# Tuning a minibinder against human MBD3

The target was human methyl-CpG-binding domain protein 3 (MBD3).

Target sequence: GSMERKRWECPALPQGWEREEVPRRSGLSAGHRDVFYYSPSGKKFRSKPQLARYLGGSMDLSTFDFRTGKMLM

Starting binder sequence: MSKAEKFLKKLKELIKKFAKKVPSKYKKKVAELEEKVIKRFEEAMESKNEVKSLDELNDFVEKFLDKNFGDVEYKTTSDFKQKFYLIIDEAENQ

Backbone model:
């Protein structure tokens, strides 16, 4: 359901990278979902600049939308 | 100024700005957040595994805000966390 933590492979990133959605539990923020990324080694990434530092040398992330996990046109 | 002193100053300034954006009823919780962030950041800067310790600090802040600031607008806590993560990432890579 919507209150579950969801973590799946992210198609827009290299093999083994996963996108996680973590629901906020209560209050005015209930129903919002925070987004994180994990490298194949399990390192957690919490912002686009952090992700770009690790991947920007091997791929163009300029159109990557951190929140949706998709490349924008 | 030492690396630890430089980034503690940035973290304190960020938390001060956050305090101005939340209702006054959160004053004690903001003070608690600041105290724990300062302590954990100092411990991370002295840790054998700095990268892991800073990751744990980010996790602490995420959970603390979710637990104690749920009635604050999403944008306010989200903006704070994003700026916090940037400061920690900078500290990790300096």

All structures and binding effects here were computed with a model, not measured.

## 1. D55Q/V72H

D55Q/V72H was predicted to bind far worse than the starting design and was dropped. Binder Asp55, on helix 3, had held target Arg46 through a salt bridge and a hydrogen bond from its own backbone. Gln55 offered only a side-chain hydrogen bond. In the binder's loop, His72 lost valine's faint contact with target Leu28 and Ser29. Either change could have been responsible.

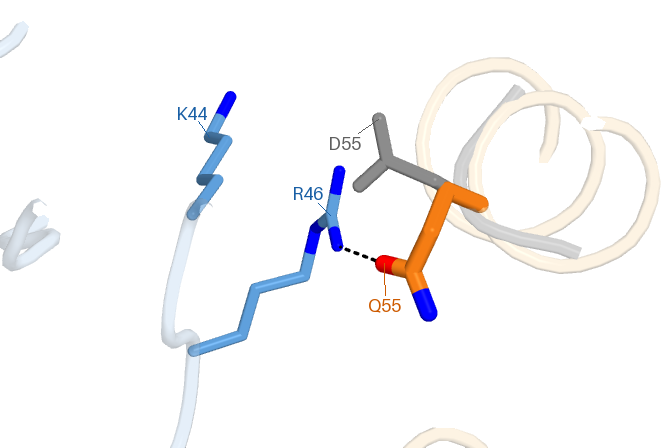
D55Q near target Lys44 and Arg46, with the old side chain gray, the new one orange and target residues blue. Dashes in these pictures mark polar contacts in a single prediction; the text follows the consensus of the predictions, so the two can differ.

## 2. K17E/N58Q

With K17E/N58Q, the design was predicted to bind worse. Binder position 17, on helix 1, had no lasting target contact in either form. Gln58 lay against target Arg46, as asparagine had, and added a hydrogen bond to target Gln50, while binder Asp66 lost its bond to the backbone of target Arg25. These contacts gave no clear explanation, and the pair was set aside.

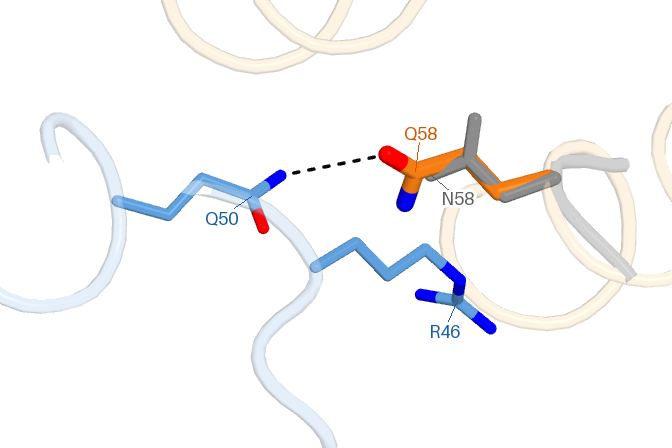
N58Q beside target Arg46 and Gln50.

## 3. N58Q/Y74S

N58Q/Y74S was also predicted to bind worse and was not kept. Binder Gln58 still rested on target Arg46. On helix 4, Tyr74 had spanned target Arg24, Ser29 and His32, whereas serine no longer reached Ser29. Losing the broad aromatic surface plausibly hurt, though that change was not tested alone.

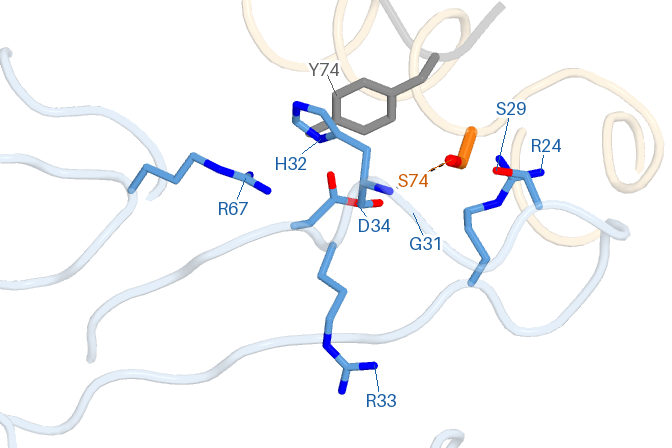
Y74S among target residues including Arg24, Ser29 and His32.

## 4. V72L/D89L

The V72L/D89L variant was predicted to bind far worse and was discarded. The model could not place it reliably, leaving its contacts unknown. Binder Asp89 had leaned on target Gln50 and formed a salt bridge with Arg53, which leucine cannot do. That seemed a likelier cause than replacing the lightly engaged Val72, although both trials altering position 72 fared badly.

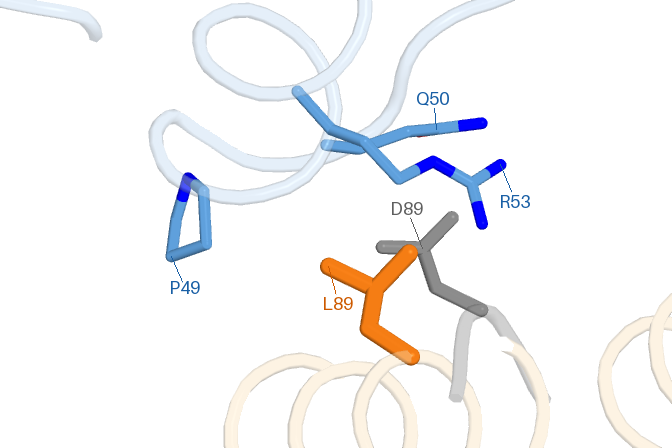
D89L with target Pro49, Gln50 and Arg53.

## 5. D55Y/D59E

D55Y/D59E gave a design predicted to bind far worse, with no dependable binding geometry, so it was rejected. Binder Asp55 and Asp59 had both paired with target Arg46, and Asp59 also with target Lys44. A bulky ring and a longer acid may have fitted poorly around these basic side chains.

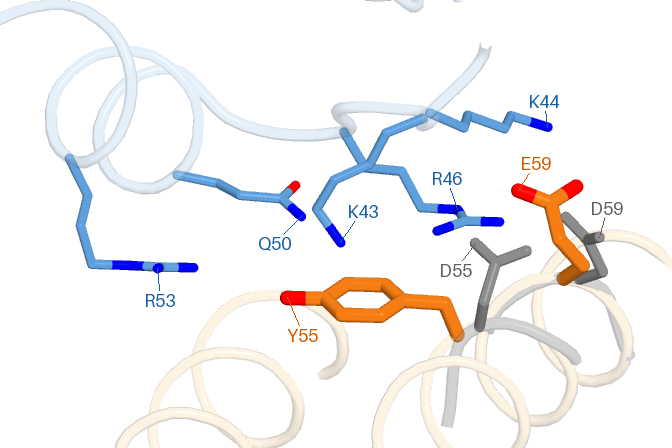
D55Y/D59E laid onto the earlier design's pose, near target Lys43, Lys44 and Arg46.

## 6. D71E/N93I

Predicted binding stayed about the same with D71E/N93I, and neither change was adopted. Either acid at binder position 71 only grazed target Gly27 and Leu28. Ile93 gave up asparagine's hydrogen bond to target Arg53 but still lay against it, suggesting that the bond was dispensable.

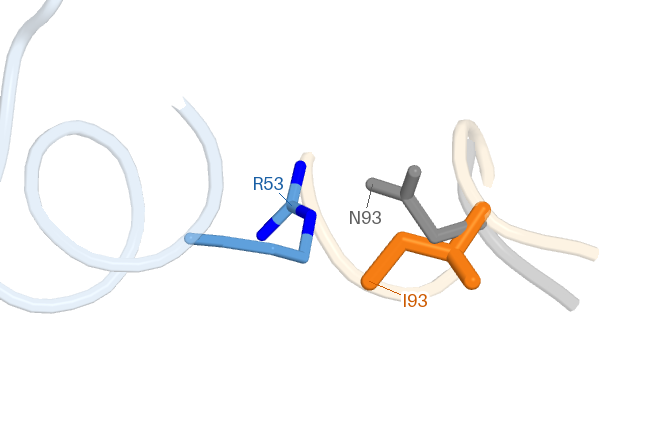
N93I next to target Arg53.

## 7. D55W/D66Y

D55W/D66Y was predicted to bind far worse and went no further. No trustworthy complex emerged. The changes removed binder Asp55, a partner of target Arg46, and Asp66, which had hydrogen-bonded to the backbone of target Arg25. Large aromatics may have crowded these polar sites, but their effects could not be separated.

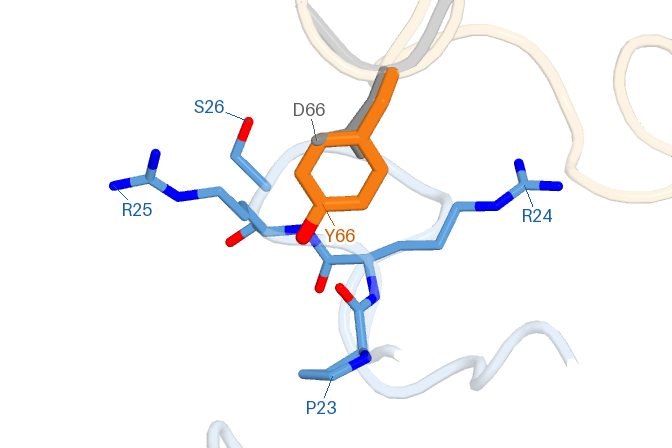
D66Y laid onto the earlier design's pose, by target Pro23, Arg24, Arg25 and Ser26.

## 8. D55S/Y85F

The D55S/Y85F pair was predicted to bind about as well as the start, which remained the working design. Binder Ser55 lost the salt bridge to target Arg46 but, unlike glutamine, kept the backbone hydrogen bond while making another through its side chain. A small polar residue may therefore have mattered more than charge here. Binder Phe85 still covered Arg46, so the tyrosine hydroxyl appeared unnecessary.

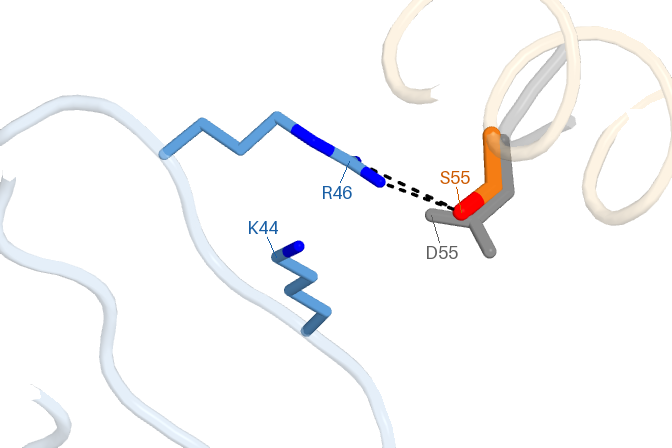
D55S alongside target Lys44 and Arg46.

## 9. E62A/Q82T

After E62A/Q82T, the binder was predicted to bind worse, and both changes were dropped. Its Glu62 had rested against target Phe36 and formed a salt bridge with Lys44, and alanine reached neither. Binder Thr82 lost only glancing contacts with target Arg46 and Ser47, making the truncation at 62 the likelier cause.

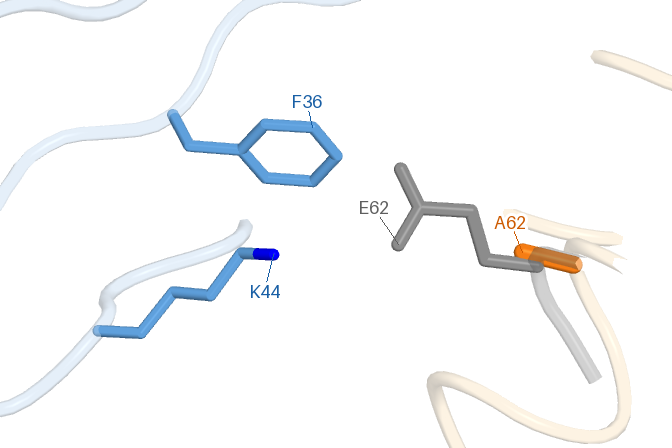
E62A with target Phe36 and Lys44.

## 10. N58Q/G70A

N58Q/G70A was predicted to bind better and became the working design. Binder Gln58 stayed against target Arg46, and Ala70 preserved glycine's backbone-to-backbone hydrogen bond with target Leu28. Binder Asp66 lost its bond to target Arg25 and came near the like-charged target Asp34, so the contacts did not explain the gain.

Alanine may have steadied the loop, since it allows fewer backbone conformations than glycine. The earlier losses involving N58Q also pointed toward G70A, but no variant isolated it.

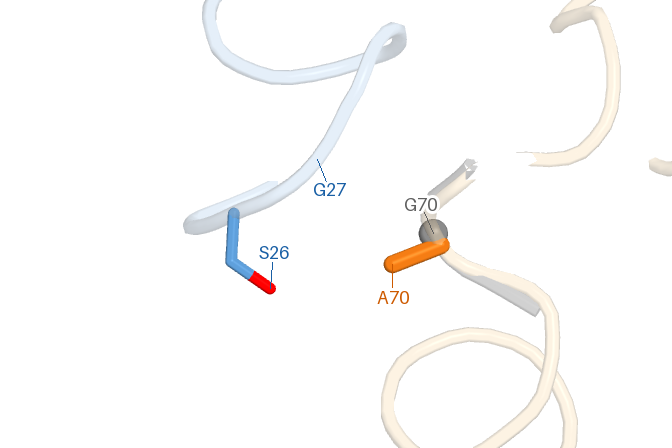
G70A beside target Ser26 and Gly27.

## 11. Y26F/K81A

Adding Y26F/K81A produced a design predicted to bind better still, and both changes were carried forward. Binder position 26, on helix 2, had no stable target contact before or after. Binder Lys81 had formed a salt bridge with target Asp34 but also sat near the positive Arg24, and alanine removed both interactions.

Binder Asp66 now nestled against target Arg24 and Arg25, regained its bond to the Arg25 backbone and left Asp34's vicinity, while binder Glu62 lost a salt bridge to target Arg46. Relief of charge repulsion may have outweighed the lost bridges, though Y26F could have contributed.

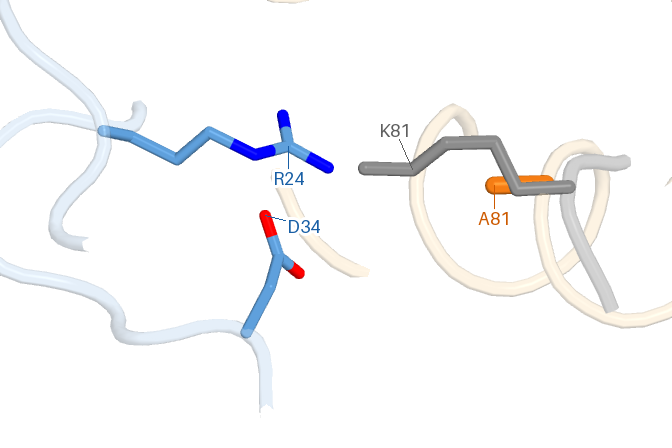
K81A near target Arg24 and Asp34.

## 12. D59E/Y85K

D59E/Y85K was predicted to bind far worse than the new working design and was rejected. Its position on the target was too uncertain to assign contacts. Binder Tyr85 had lain against target Phe36 and Arg46, where lysine would put a positive charge beside arginine. Lengthening binder Asp59 may also have disturbed its bridges to target Lys44 and Arg46.

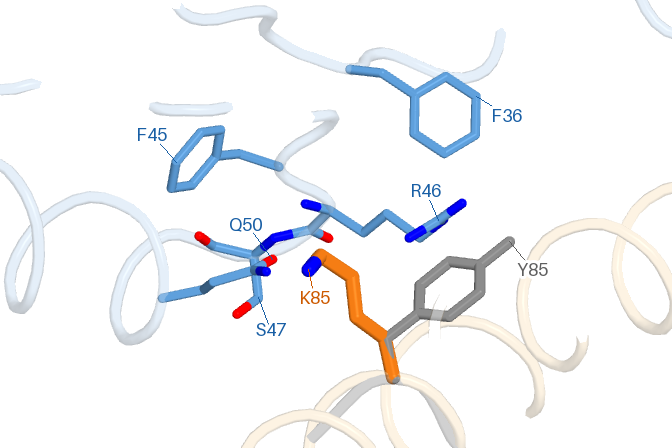
Y85K laid onto the earlier design's pose, among target residues including Phe36 and Arg46.

## 13. F69Y/Y85I

The design carrying F69Y/Y85I was predicted to bind far worse and was not retained. Either ring at binder position 69 merely brushed target Ser29. Ile85 kept contact with target Arg46 but lost Phe36, suggesting that a branched side chain could not replace a flat ring. Binder Ala70 also lost a hydrogen bond to Ser29, so F69Y may have unsettled the loop.

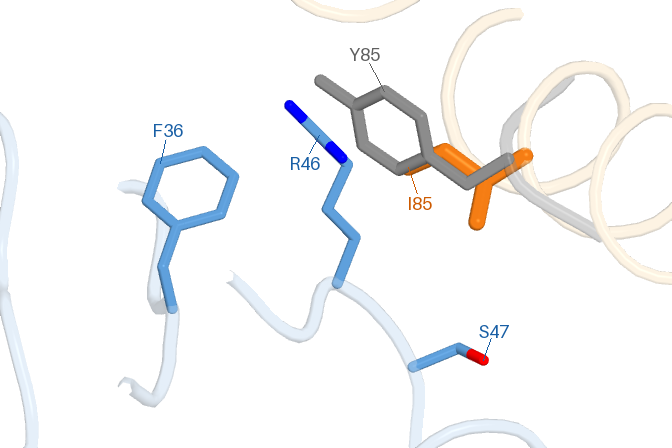
Y85I with target Phe36, Arg46 and Ser47.

## 14. D59Q/Y74N

D59Q/Y74N was likewise predicted to bind far worse and was discarded. The binder's neutral Gln59 lost the salt bridges to target Lys44 and Arg46. In the working design, Tyr74 had contacted target Arg24, Ser29 and His32 and hydrogen-bonded to Asp34 and the Arg33 backbone. Asparagine retained only His32. Both losses probably mattered, and new salt bridges elsewhere did not compensate.

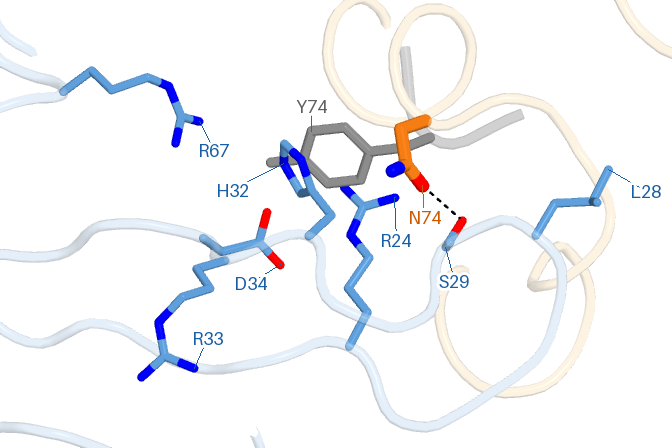
Y74N amid target residues including Arg24, Ser29, His32, Arg33 and Asp34.

## 15. E62Y/A70S

E62Y/A70S left predicted binding essentially unchanged and was not adopted. Binder Tyr62 surrendered the bridge to target Lys44 but spread across Val22, Arg24, Asp34 and Phe36, hydrogen-bonding to Asp34 and the Val22 backbone. Unlike alanine, it may have replaced what it removed. Binder Ser70 kept the main-chain pairing with target Leu28 and Ser29 and hydrogen-bonded to Ser26.

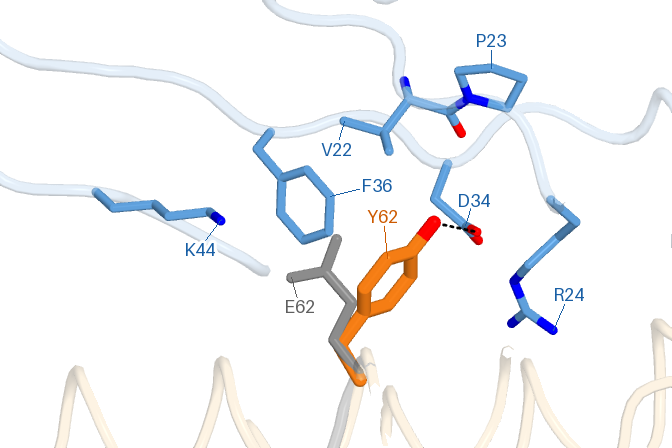
E62Y near target Val22, Arg24, Asp34, Phe36 and Lys44.

## 16. A70P/E73A

With A70P/E73A, the binder was predicted to bind about equally well, so the working design stood. Pro70, which lacks an amide hydrogen, kept the backbone bond to target Leu28 but lost those to Ser29. New hydrogen bonds between binder Asp66 and target Ser26 may have offset the loop's losses. Binder position 73 stayed peripheral.

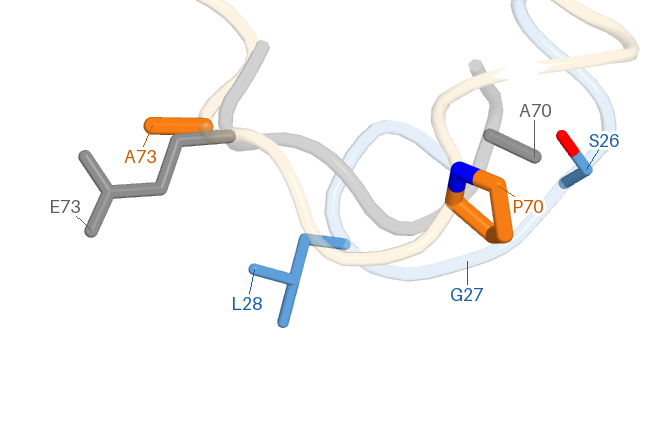
A70P/E73A by target Ser26, Gly27 and Leu28.

## 17. D66E/N93H

D66E/N93H made little difference to predicted binding and was not kept. Binder Glu66 preserved the contact with target Arg24 and the hydrogen bond to the Arg25 backbone, though it no longer lay against Arg25. Binder His93 stayed on target Arg53 and added a hydrogen bond, without evident benefit.

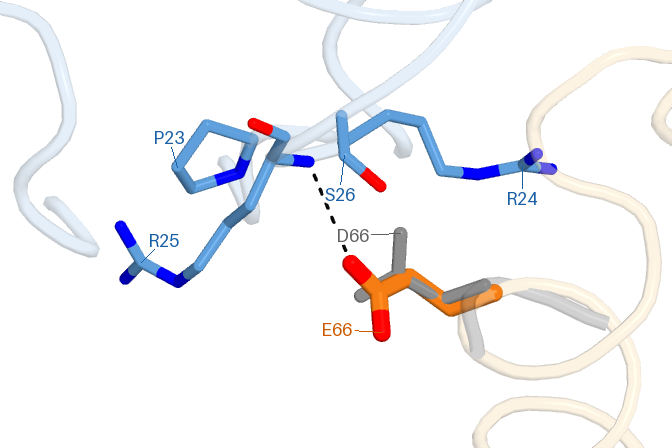
D66E beside target Pro23, Arg24, Arg25 and Ser26.

## What the predictions favor

The best design came from trial 11, carried Y26F/N58Q/G70A/K81A and was predicted to bind far better than the start, with a confidently modelled interface.

Its sequence: MSKAEKFLKKLKELIKKFAKKVPSKFKKKVAELEEKVIKRFEEAMESKNEVKSLDELQDFVEKFLDKNFADVEYKTTSDFAQKFYLIIDEAENQ

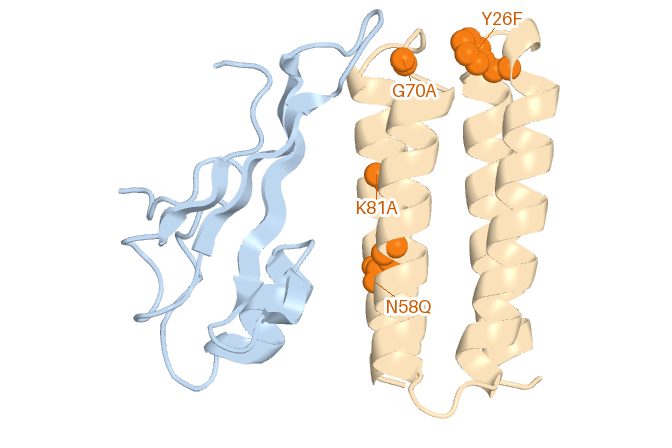
The whole final complex, with the target pale blue, the binder pale orange and side chains differing from the start as orange spheres.

The predictions favored short acids facing the target's basic residues: binder Asp59 at Lys44 and Arg46, and Asp89 at Arg53. Binder position 55 suited a small polar partner for Arg46, either aspartate or serine. Aromatic rings appeared to carry much of the packing, with binder Tyr74 against target Arg24, Ser29 and His32, and tyrosine or phenylalanine at 85 against Arg46. Binder position 62 seemed to need enough reach to meet target Phe36, which glutamate and tyrosine provided.

Alanine, serine and proline at binder position 70 all preserved the backbone bond to target Leu28, while 66 accepted either acid and 93 was tolerant. Because changes came in pairs, these preferences remained inferences. On that evidence, the things to avoid in the binder were bulk at 55, replacing the aspartates at 59 or 89, truncating 62, losing the rings at 74 or 85, and a positive charge at 81 beside target Arg24.